The target, small ribosomal subunit protein bS6 from Planctomycetota: MTTTEIRNGKYEAMFLFPQAASADLTAAIDHIKECLSKGDATLCSLVKWDERRLAYDVKGNKRGVYFLTRFTADTRKVKEIERDCRLSEKMLRALIVRNDELTDEQMSNVEAAQRTADEVKLREDAPATSEE

The starting binder, a nanobody: QVQLQESGGGLVQAGGSLRVSCAASGRGSRLLITAWFRQAPGKEREFLAAMLWFDIPFYGDSVRGRFTISRDYAKNSVDLQLDGLRPEDTAVYYCAAKRSLSGARPASAYKYWGQGTQVTVSS

Predicted complex (target, then binder):
């Protein structure tokens, strides 16, 4: 019996969906869980982070819905999750990063990390024309 | 090892403008949030703005409407345009960066710091 390798990593991920996903958040969340299952990930927390105007158009979308997640997974399987996210027809973007410095409490904490979106909405007049 | 270099500070009259730039260099690691803080003498560092992932701008309460954060891809920099400057904006302006997705406001969340650039606003 040999049990000497440590392979699990702690991850944060930001997932971006089209604004239309806000009409059925359960479907977007289920899709995230499906992608995570490709790497046998253990989901620790998931929260809708924000709905907001995008800095530039993404696949014809001007607004989107962001989800912040934290999960653990075998570090060797995370590329399968990333591949599934890249091939997704439902997501616009995904960003997955390893952060082993998070505590177990932080991994499970569902509170928003920052209160940013309402402040920025007041500045979302057309960026190219707001100065002129 | 990531290094941050601020530039663009200086002396300007009240009502004027400056652009401060934060260039990142060094090996390899993806910086996910780059932020600007300032610190006046005898005061704590104050969060001004951050460029979040996916180029999302995020602003602190005190500078909403006056300062604009942007990314300059040619210089690989995150810039802060300072408009409508007043004497109380006089401070050292610091660039900071981190590799994690959450915690954009607290200075303690940032691992990498530049040396700062002085902005002085005269009457």
């Amino acid at each position: 019996m040999t049990t000497t390798e440590i392979r699990n990593g702690k991850y944060e991920a930001m997932f971006l969906f089209p604004q239309a996903a806000s009409a059925d958040l359960t479907a977007a969340i289920d899709h995230i869980k499906e992608c995570l299952s490709k790497g046998d990930a253990t989901l620790c927390s998931l929260v809708k982070w924000d709905e907001r105007r995008l800095a530039y158009d993404v696949k014809g979308n001007k607004r989107g819905v962001y989800f912040l997640t934290r999960f653990t997974a075998d570090t060797r399987k995370v590329k399968e999750i990333e591949r599934d996210c890249r091939l997704s027809e439902k997501m616009l973007r995904a960003l997955i990063v390893r952060n082993d410095e998070l505590t177990d409490e932080q991994m499970s904490n569902v509170e928003a990390a920052q209160r940013t979106a309402d402040e920025v909405k007041l500045r979302e007049d057309a960026p190219a024309t707001s100065e002129e | 090892q990531v290094q941050l270099q601020e530039s663009g500070g200086g002396l300007v009259q009240a009502g004027g403008s400056l652009r401060v730039s934060c260039a990142a260099s060094g090996r390899g690691s993806r910086l996910l949030i780059t932020a600007w803080f300032r610190q006046a003498p005898g005061k704590e560092r104050e969060f001004l703005a951050a460029m979040l992932w996916f180029d999302i701008p995020f602003y602190g309460d005190s500078v909403r409407g006056r300062f604009t954060i942007s990314r300059d891809y040619a210089k690989n920099s995150v810039d802060l345009q300072l408009d409508g400057l007043r004497p109380e904006d006089t401070a050292v302006y610091y660039c900071a960066a981190k590799r994690s997705l959450s915690g954009a406001r607290p200075a303690s969340a940032y691992k990498y710091w530049g040396q700062g650039t002085q902005v002085t606003v005269s009457s």

The site lay mostly on the target's beta strands, where Met14, Trp49, Tyr66, Leu95 and Val97 offered a greasy surface alongside the charged Glu12, Arg52 and Arg70. The nanobody met it chiefly with CDR2 and CDR3. Numbering runs sequentially along each chain, not by an antibody scheme. All structures and outcomes here were predicted, and none was measured in an experiment. Each variant was built on the incumbent, the best design so far, and compared with it.

The first variant put lysine in place of Arg105, a CDR3 residue that grazed the target's Gln114. The ranking was essentially unchanged, so the starting design stayed. The pose shifted and the lysine found no steady partner, suggesting that the choice of positive side chain mattered little here.

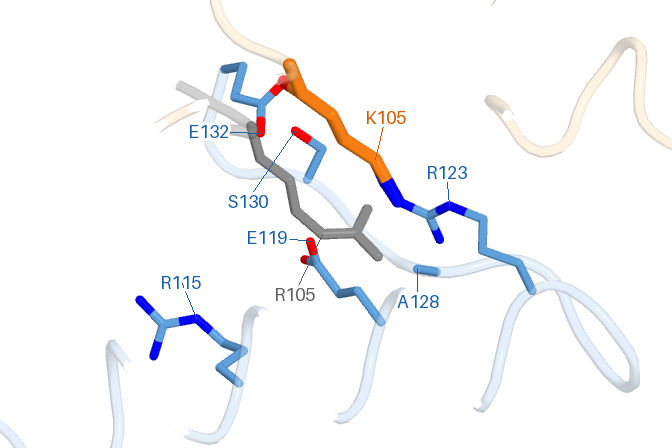
Lysine in place of Arg105 near the target's Arg115, Glu119 and Arg123, with the old side chain gray, the new one orange and target residues blue. Each close-up shows one of several predicted models, with close polar atoms joined by dashes; a bond that most other predictions lack is treated as absent in the text.

Next came tyrosine in place of Trp53 and glutamate in place of Tyr59, both in CDR2. Trp53 had rested on the target's Met14, Trp49 and Leu95, while Tyr59 had no lasting contact. This variant ranked lower, and no reliable binding pose emerged. The smaller, more polar ring may have covered the greasy patch less well, though the added charge could also have been responsible.

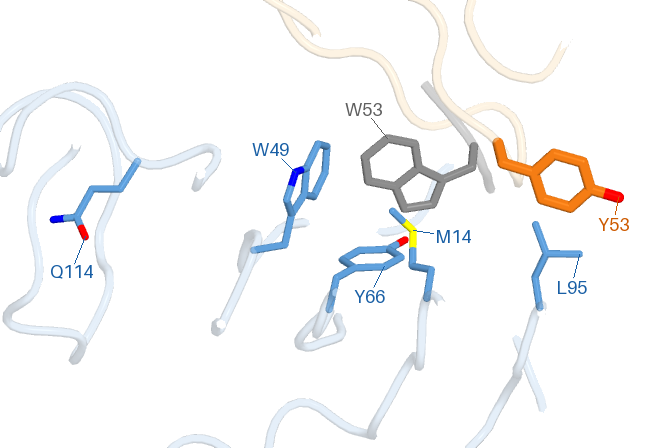
Tyrosine in place of Trp53, with the target's Met14, Trp49, Tyr66 and Leu95.

Valine in place of Leu52 shortened a CDR2 side chain that leaned on the target's Trp49. The prediction came out about level, and the mutation was not kept. Valine still reached Trp49, although the pose moved and the binder's Leu101 lost touch with the target's Val97. A smaller aliphatic group apparently sufficed.

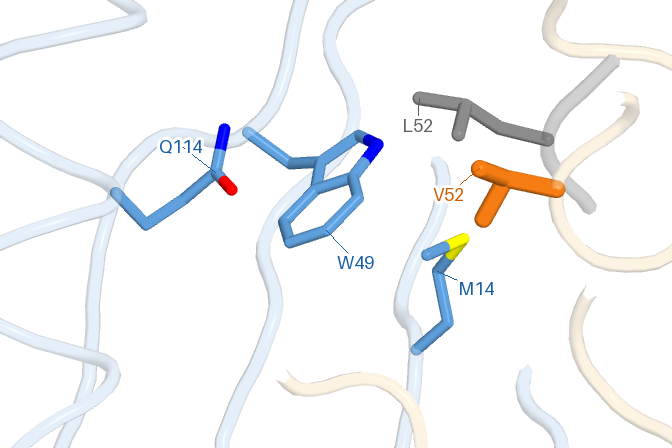
Valine in place of Leu52, with the target's Met14, Trp49 and Gln114.

Leucine in place of Ile56 was paired with proline in place of Arg105. Ile56, in CDR2, had sat against the target's Trp49, Arg52 and Tyr66, and Arg105 had only brushed the target. The variant ranked far higher and became the incumbent. Leucine kept the same partners, and proline made no steady contact. In the shifted pose, the binder's Phe54 gained the target's Leu16 and Ala94, while Leu101 lost the target's Leu95 and Ser102 its hydrogen bond to the target's Glu12. Leucine's different branching may have seated CDR2 better, or proline may have stiffened CDR3; their effects could not be separated.

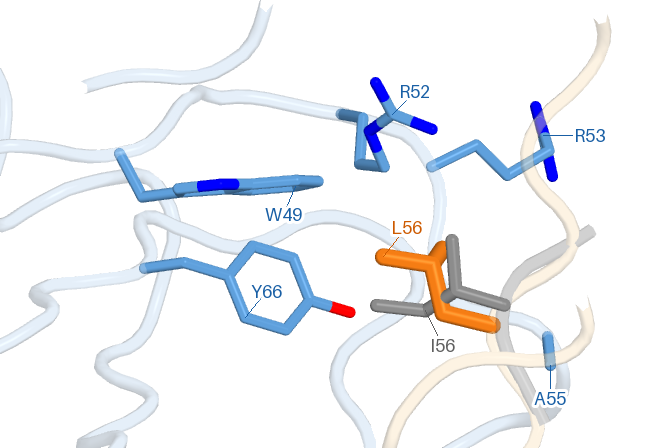
Leucine in place of Ile56, with the target's Trp49, Arg52 and Tyr66.

Another variant combined phenylalanine in place of Leu52, which lay on the target's Trp49, with glycine in place of Ser100, a CDR3 residue just reaching the target's Glu12 and Asn99. It came out far behind in the prediction, without a credible pose. The ring could have crowded a spot that accommodated leucine and valine, or glycine could have loosened the loop.

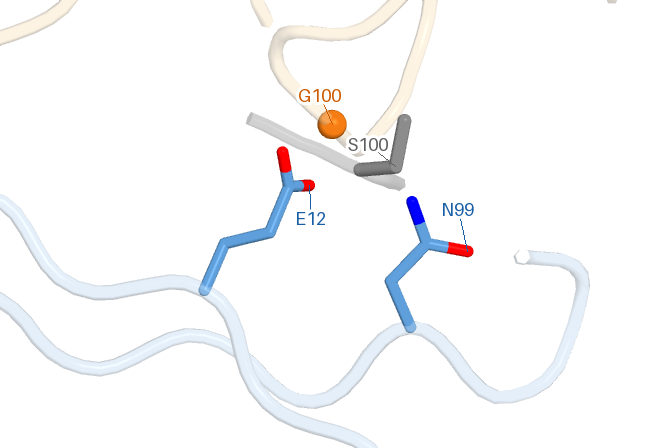
Glycine in place of Ser100, with the target's Glu12 and Asn99.

Asparagine in place of Arg30 was then tried with tryptophan in place of Phe54. Arg30, in CDR1, had no stable contact, whereas Phe54, in CDR2, touched the target's Met14, Leu16, Tyr66, Arg93, Ala94 and Leu95. The pair was predicted to improve binding, and both were carried forward. Asn30 also made no stable contact, and Trp54 retained the phenylalanine's neighbors. Elsewhere, Leu101 gained the target's Met14, while Trp53 and Phe58 lost the target's Tyr66 and Trp49, respectively. The larger ring plausibly filled its site more fully, but a contribution from Asn30 could not be excluded.

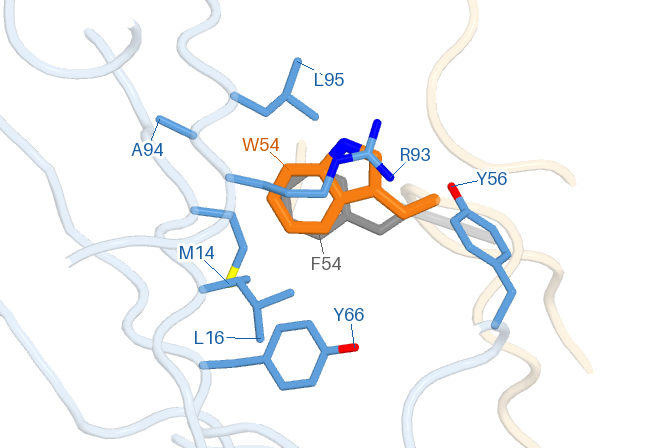
Tryptophan in place of Phe54, with the target's Met14, Leu16, Tyr66, Arg93, Ala94 and Leu95.

Methionine in place of Trp53 and isoleucine in place of Trp54 changed adjacent rings, the first lying on the target's Met14 and Trp49, the second spanning Met14, Leu16, Tyr66 and Arg93 through Leu95. The result ranked much lower, with no dependable pose. Both replacements were hydrophobic, so greasiness alone seemed insufficient without broad, flat rings.

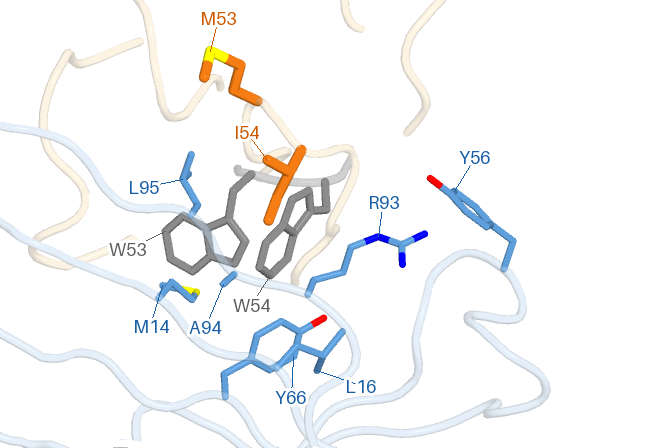
Isoleucine in place of Trp54 and methionine in place of Trp53, with the target's Met14, Leu16, Tyr66 and Leu95.

The following variant had alanine in place of Leu32, CDR1's contact with the target's Val97, and proline in place of Trp53, which touched the target's Met14 and Trp49. It came out behind the incumbent. In a shifted pose, Ala32 held no steady contact, Pro53 met the target's Met14 and Leu95 but not Trp49, and Trp54 picked up the target's Phe15. Both smaller side chains probably left hydrophobic surface uncovered.

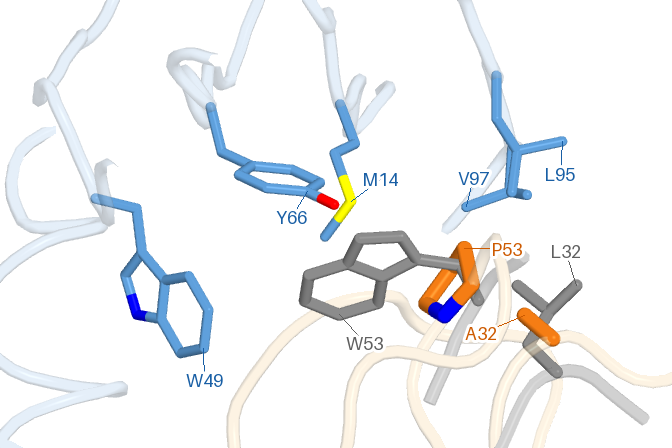
Proline in place of Trp53 and alanine in place of Leu32, with the target's Met14, Trp49, Leu95 and Val97.

Methionine in place of Arg99 altered a CDR3 residue that skimmed the target's Val97. Predicted binding hardly moved, and the incumbent stood. Methionine formed no lasting contact, consistent with a peripheral position whose charge was dispensable.

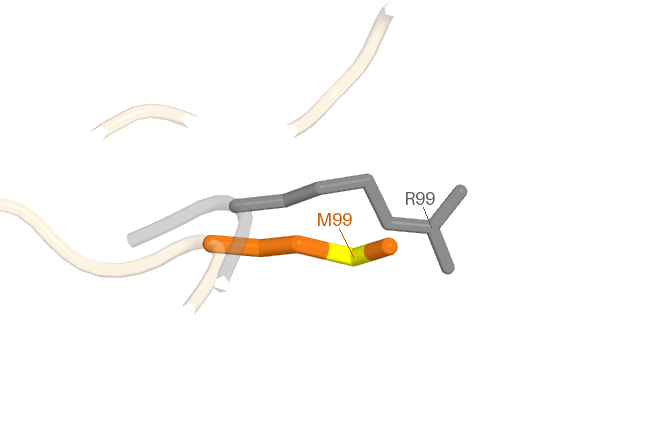
Methionine in place of Arg99, with no target residue close enough to be drawn.

Then came arginine in place of Leu101. This CDR3 leucine nestled against the target's Glu12, Ala13, Met14, Leu68 and Val97, with its backbone hydrogen-bonded to Glu12. The mutation was predicted to impair binding severely, and no convincing pose remained. Despite the nearby glutamate, the spot was largely nonpolar and probably a poor home for a long, charged side chain.

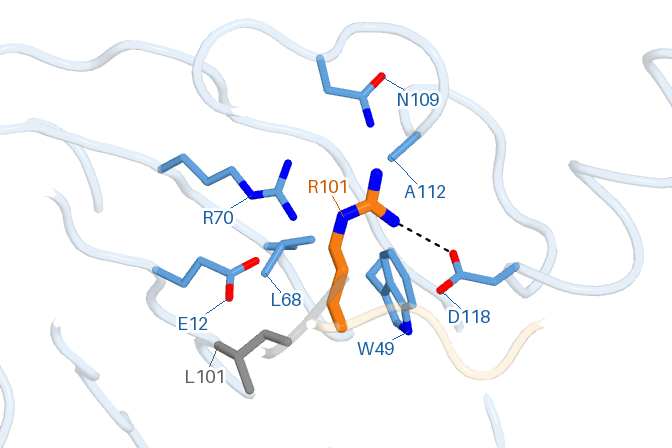
Arginine in place of Leu101, with the target's Glu12, Trp49, Leu68 and Arg70.

Glutamate in place of Leu56 was combined with tryptophan in place of Leu101. Leu56 had touched the target's Trp49, Arg52 and Tyr66, and Leu101 the patch around Glu12 and Val97. This variant ranked far lower. The pose shifted, with Glu56 forming a salt bridge to the target's Arg52 and a hydrogen bond to Tyr66, but leaving Trp49. Trp101 kept only the target's Met14 and Leu68 and lost the backbone bond to Glu12. The new polar links, including others from the binder's Ser100 and Ser102, apparently could not repay the lost packing, and tryptophan may have been too bulky.

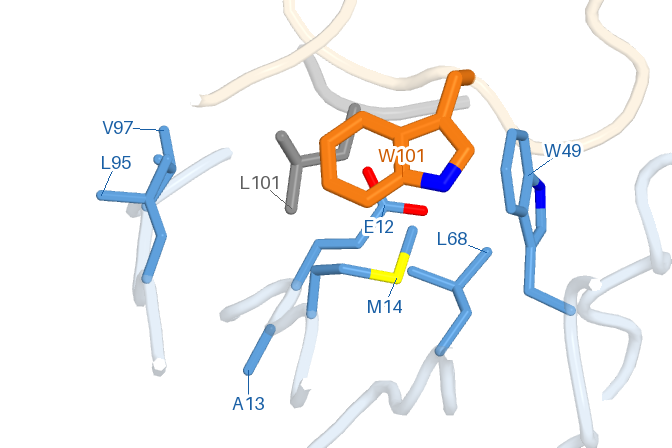
Tryptophan in place of Leu101, with the target's Glu12, Ala13, Met14, Leu68 and Val97.

Leucine in place of Trp53 and proline in place of Leu56 changed residues that shared the target's Trp49, the former also touching Met14 and the latter Arg52 and Tyr66. The variant fell far behind in the prediction and had no trustworthy pose. Reduced coverage of Trp49 was one possible cause, and proline distorting CDR2 was another.

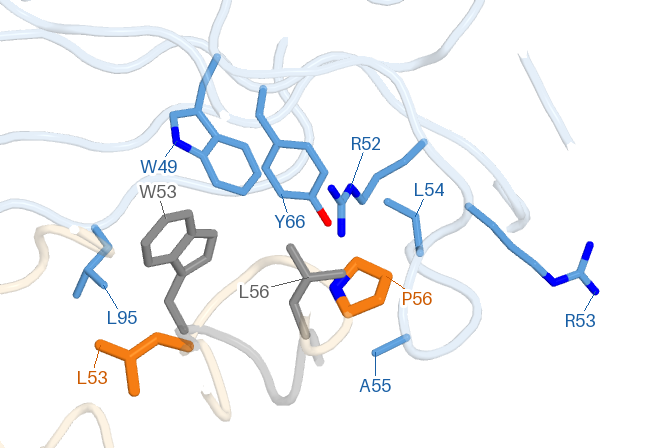
Proline in place of Leu56 and leucine in place of Trp53, laid onto the incumbent's pose, with the target's Trp49, Arg52 and Tyr66.

The same residues flanking the target's Trp49 were changed again, with lysine in place of Trp53 and glycine in place of Leu56. These mutations were predicted to impair binding greatly, and the pose became uncertain. Lysine would have brought charge onto a greasy surface, while glycine left no side chain to pack.

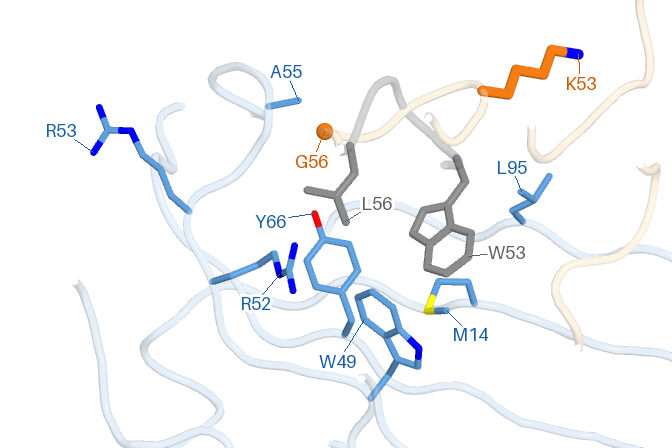
Lysine in place of Trp53 and glycine in place of Leu56, laid onto the incumbent's pose, with the target's Met14, Trp49, Arg52 and Tyr66.

Proline in place of Gly103 changed a CDR3 residue with no steady hold on the target. It ranked higher and became the incumbent. Pro103 settled against the target's Trp49, as did Phe58, and Trp53 regained the target's Tyr66 and Leu95. Meanwhile, Leu101 gave up the target's Met14 and Leu68, and Ser102 its hydrogen bond to the target's Arg70. Proline often packs well on aromatic rings, and it likely steadied the loop too.

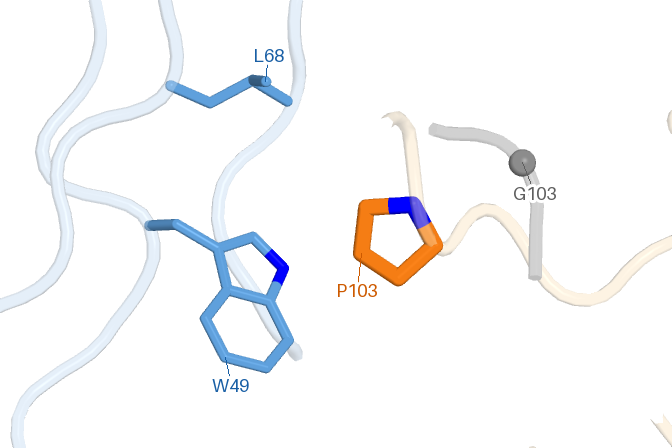
Proline in place of Gly103, with the target's Trp49 and Leu68.

Phenylalanine in place of Trp54 was tried with threonine in place of Ser100. Trp54 still spanned the target's Met14, Leu16, Tyr66 and Arg93 through Leu95, and Ser100 hydrogen-bonded to the target's Glu12. The variant came out behind. Threonine preserved that bond, but phenylalanine lost Leu16, Tyr66 and Ala94, even as Trp53 and Pro103 gained the target's Leu68. The smaller ring was the likelier cause, although it was not tested alone.

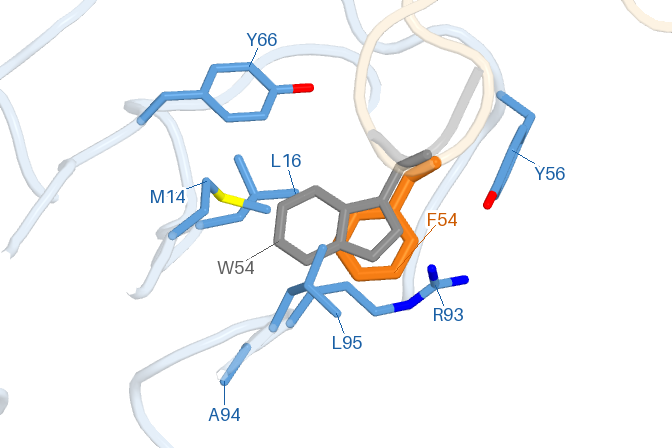
Phenylalanine in place of Trp54, with the target's Met14, Leu16, Tyr66, Arg93, Ala94 and Leu95.

The best design overall carried Asn30, Trp54, Leu56, Pro103 and Pro105. It ranked far higher than the start, with a confidently predicted interface.

Its sequence: QVQLQESGGGLVQAGGSLRVSCAASGRGSNLLITAWFRQAPGKEREFLAAMLWWDLPFYGDSVRGRFTISRDYAKNSVDLQLDGLRPEDTAVYYCAAKRSLSPAPPASAYKYWGQGTQVTVSS

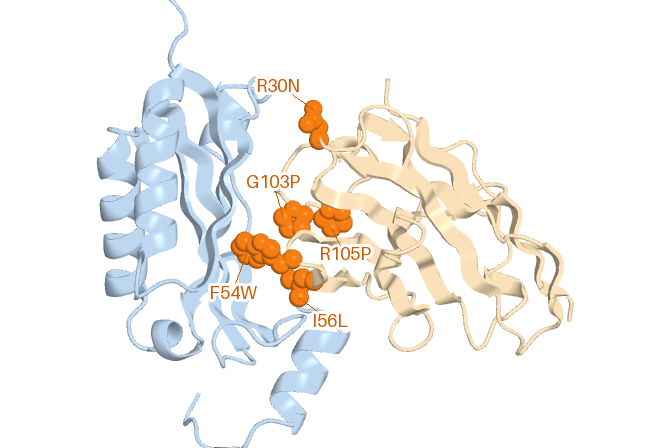
The final complex, with the target pale blue, the binder pale orange and side chains that differ from the start shown as orange spheres.

Against this target, the predictions favored broad hydrophobic coverage. The binder's Trp53 and Trp54 supplied large rings over the target's Met14, Tyr66 and Leu95, with Trp54 reaching Leu16. The target's Trp49 was best surrounded by nonpolar groups: leucine or valine at binder position 52, leucine at 56, Phe58 and proline at 103. Leu32 and Leu101 covered the target's Val97, while Ser100's hydroxyl and Leu101's backbone bonded to the target's Glu12. A salt bridge from the binder's Lys111 to the target's Glu101 was also present, but untested.

The clearest thing to avoid was arginine at binder position 101. On the evidence of paired mutations, the predictions also disfavored shrinking either tryptophan, adding bulk at 52 or 101, and trading Leu56 for a charged or very small residue, even one that gained a salt bridge.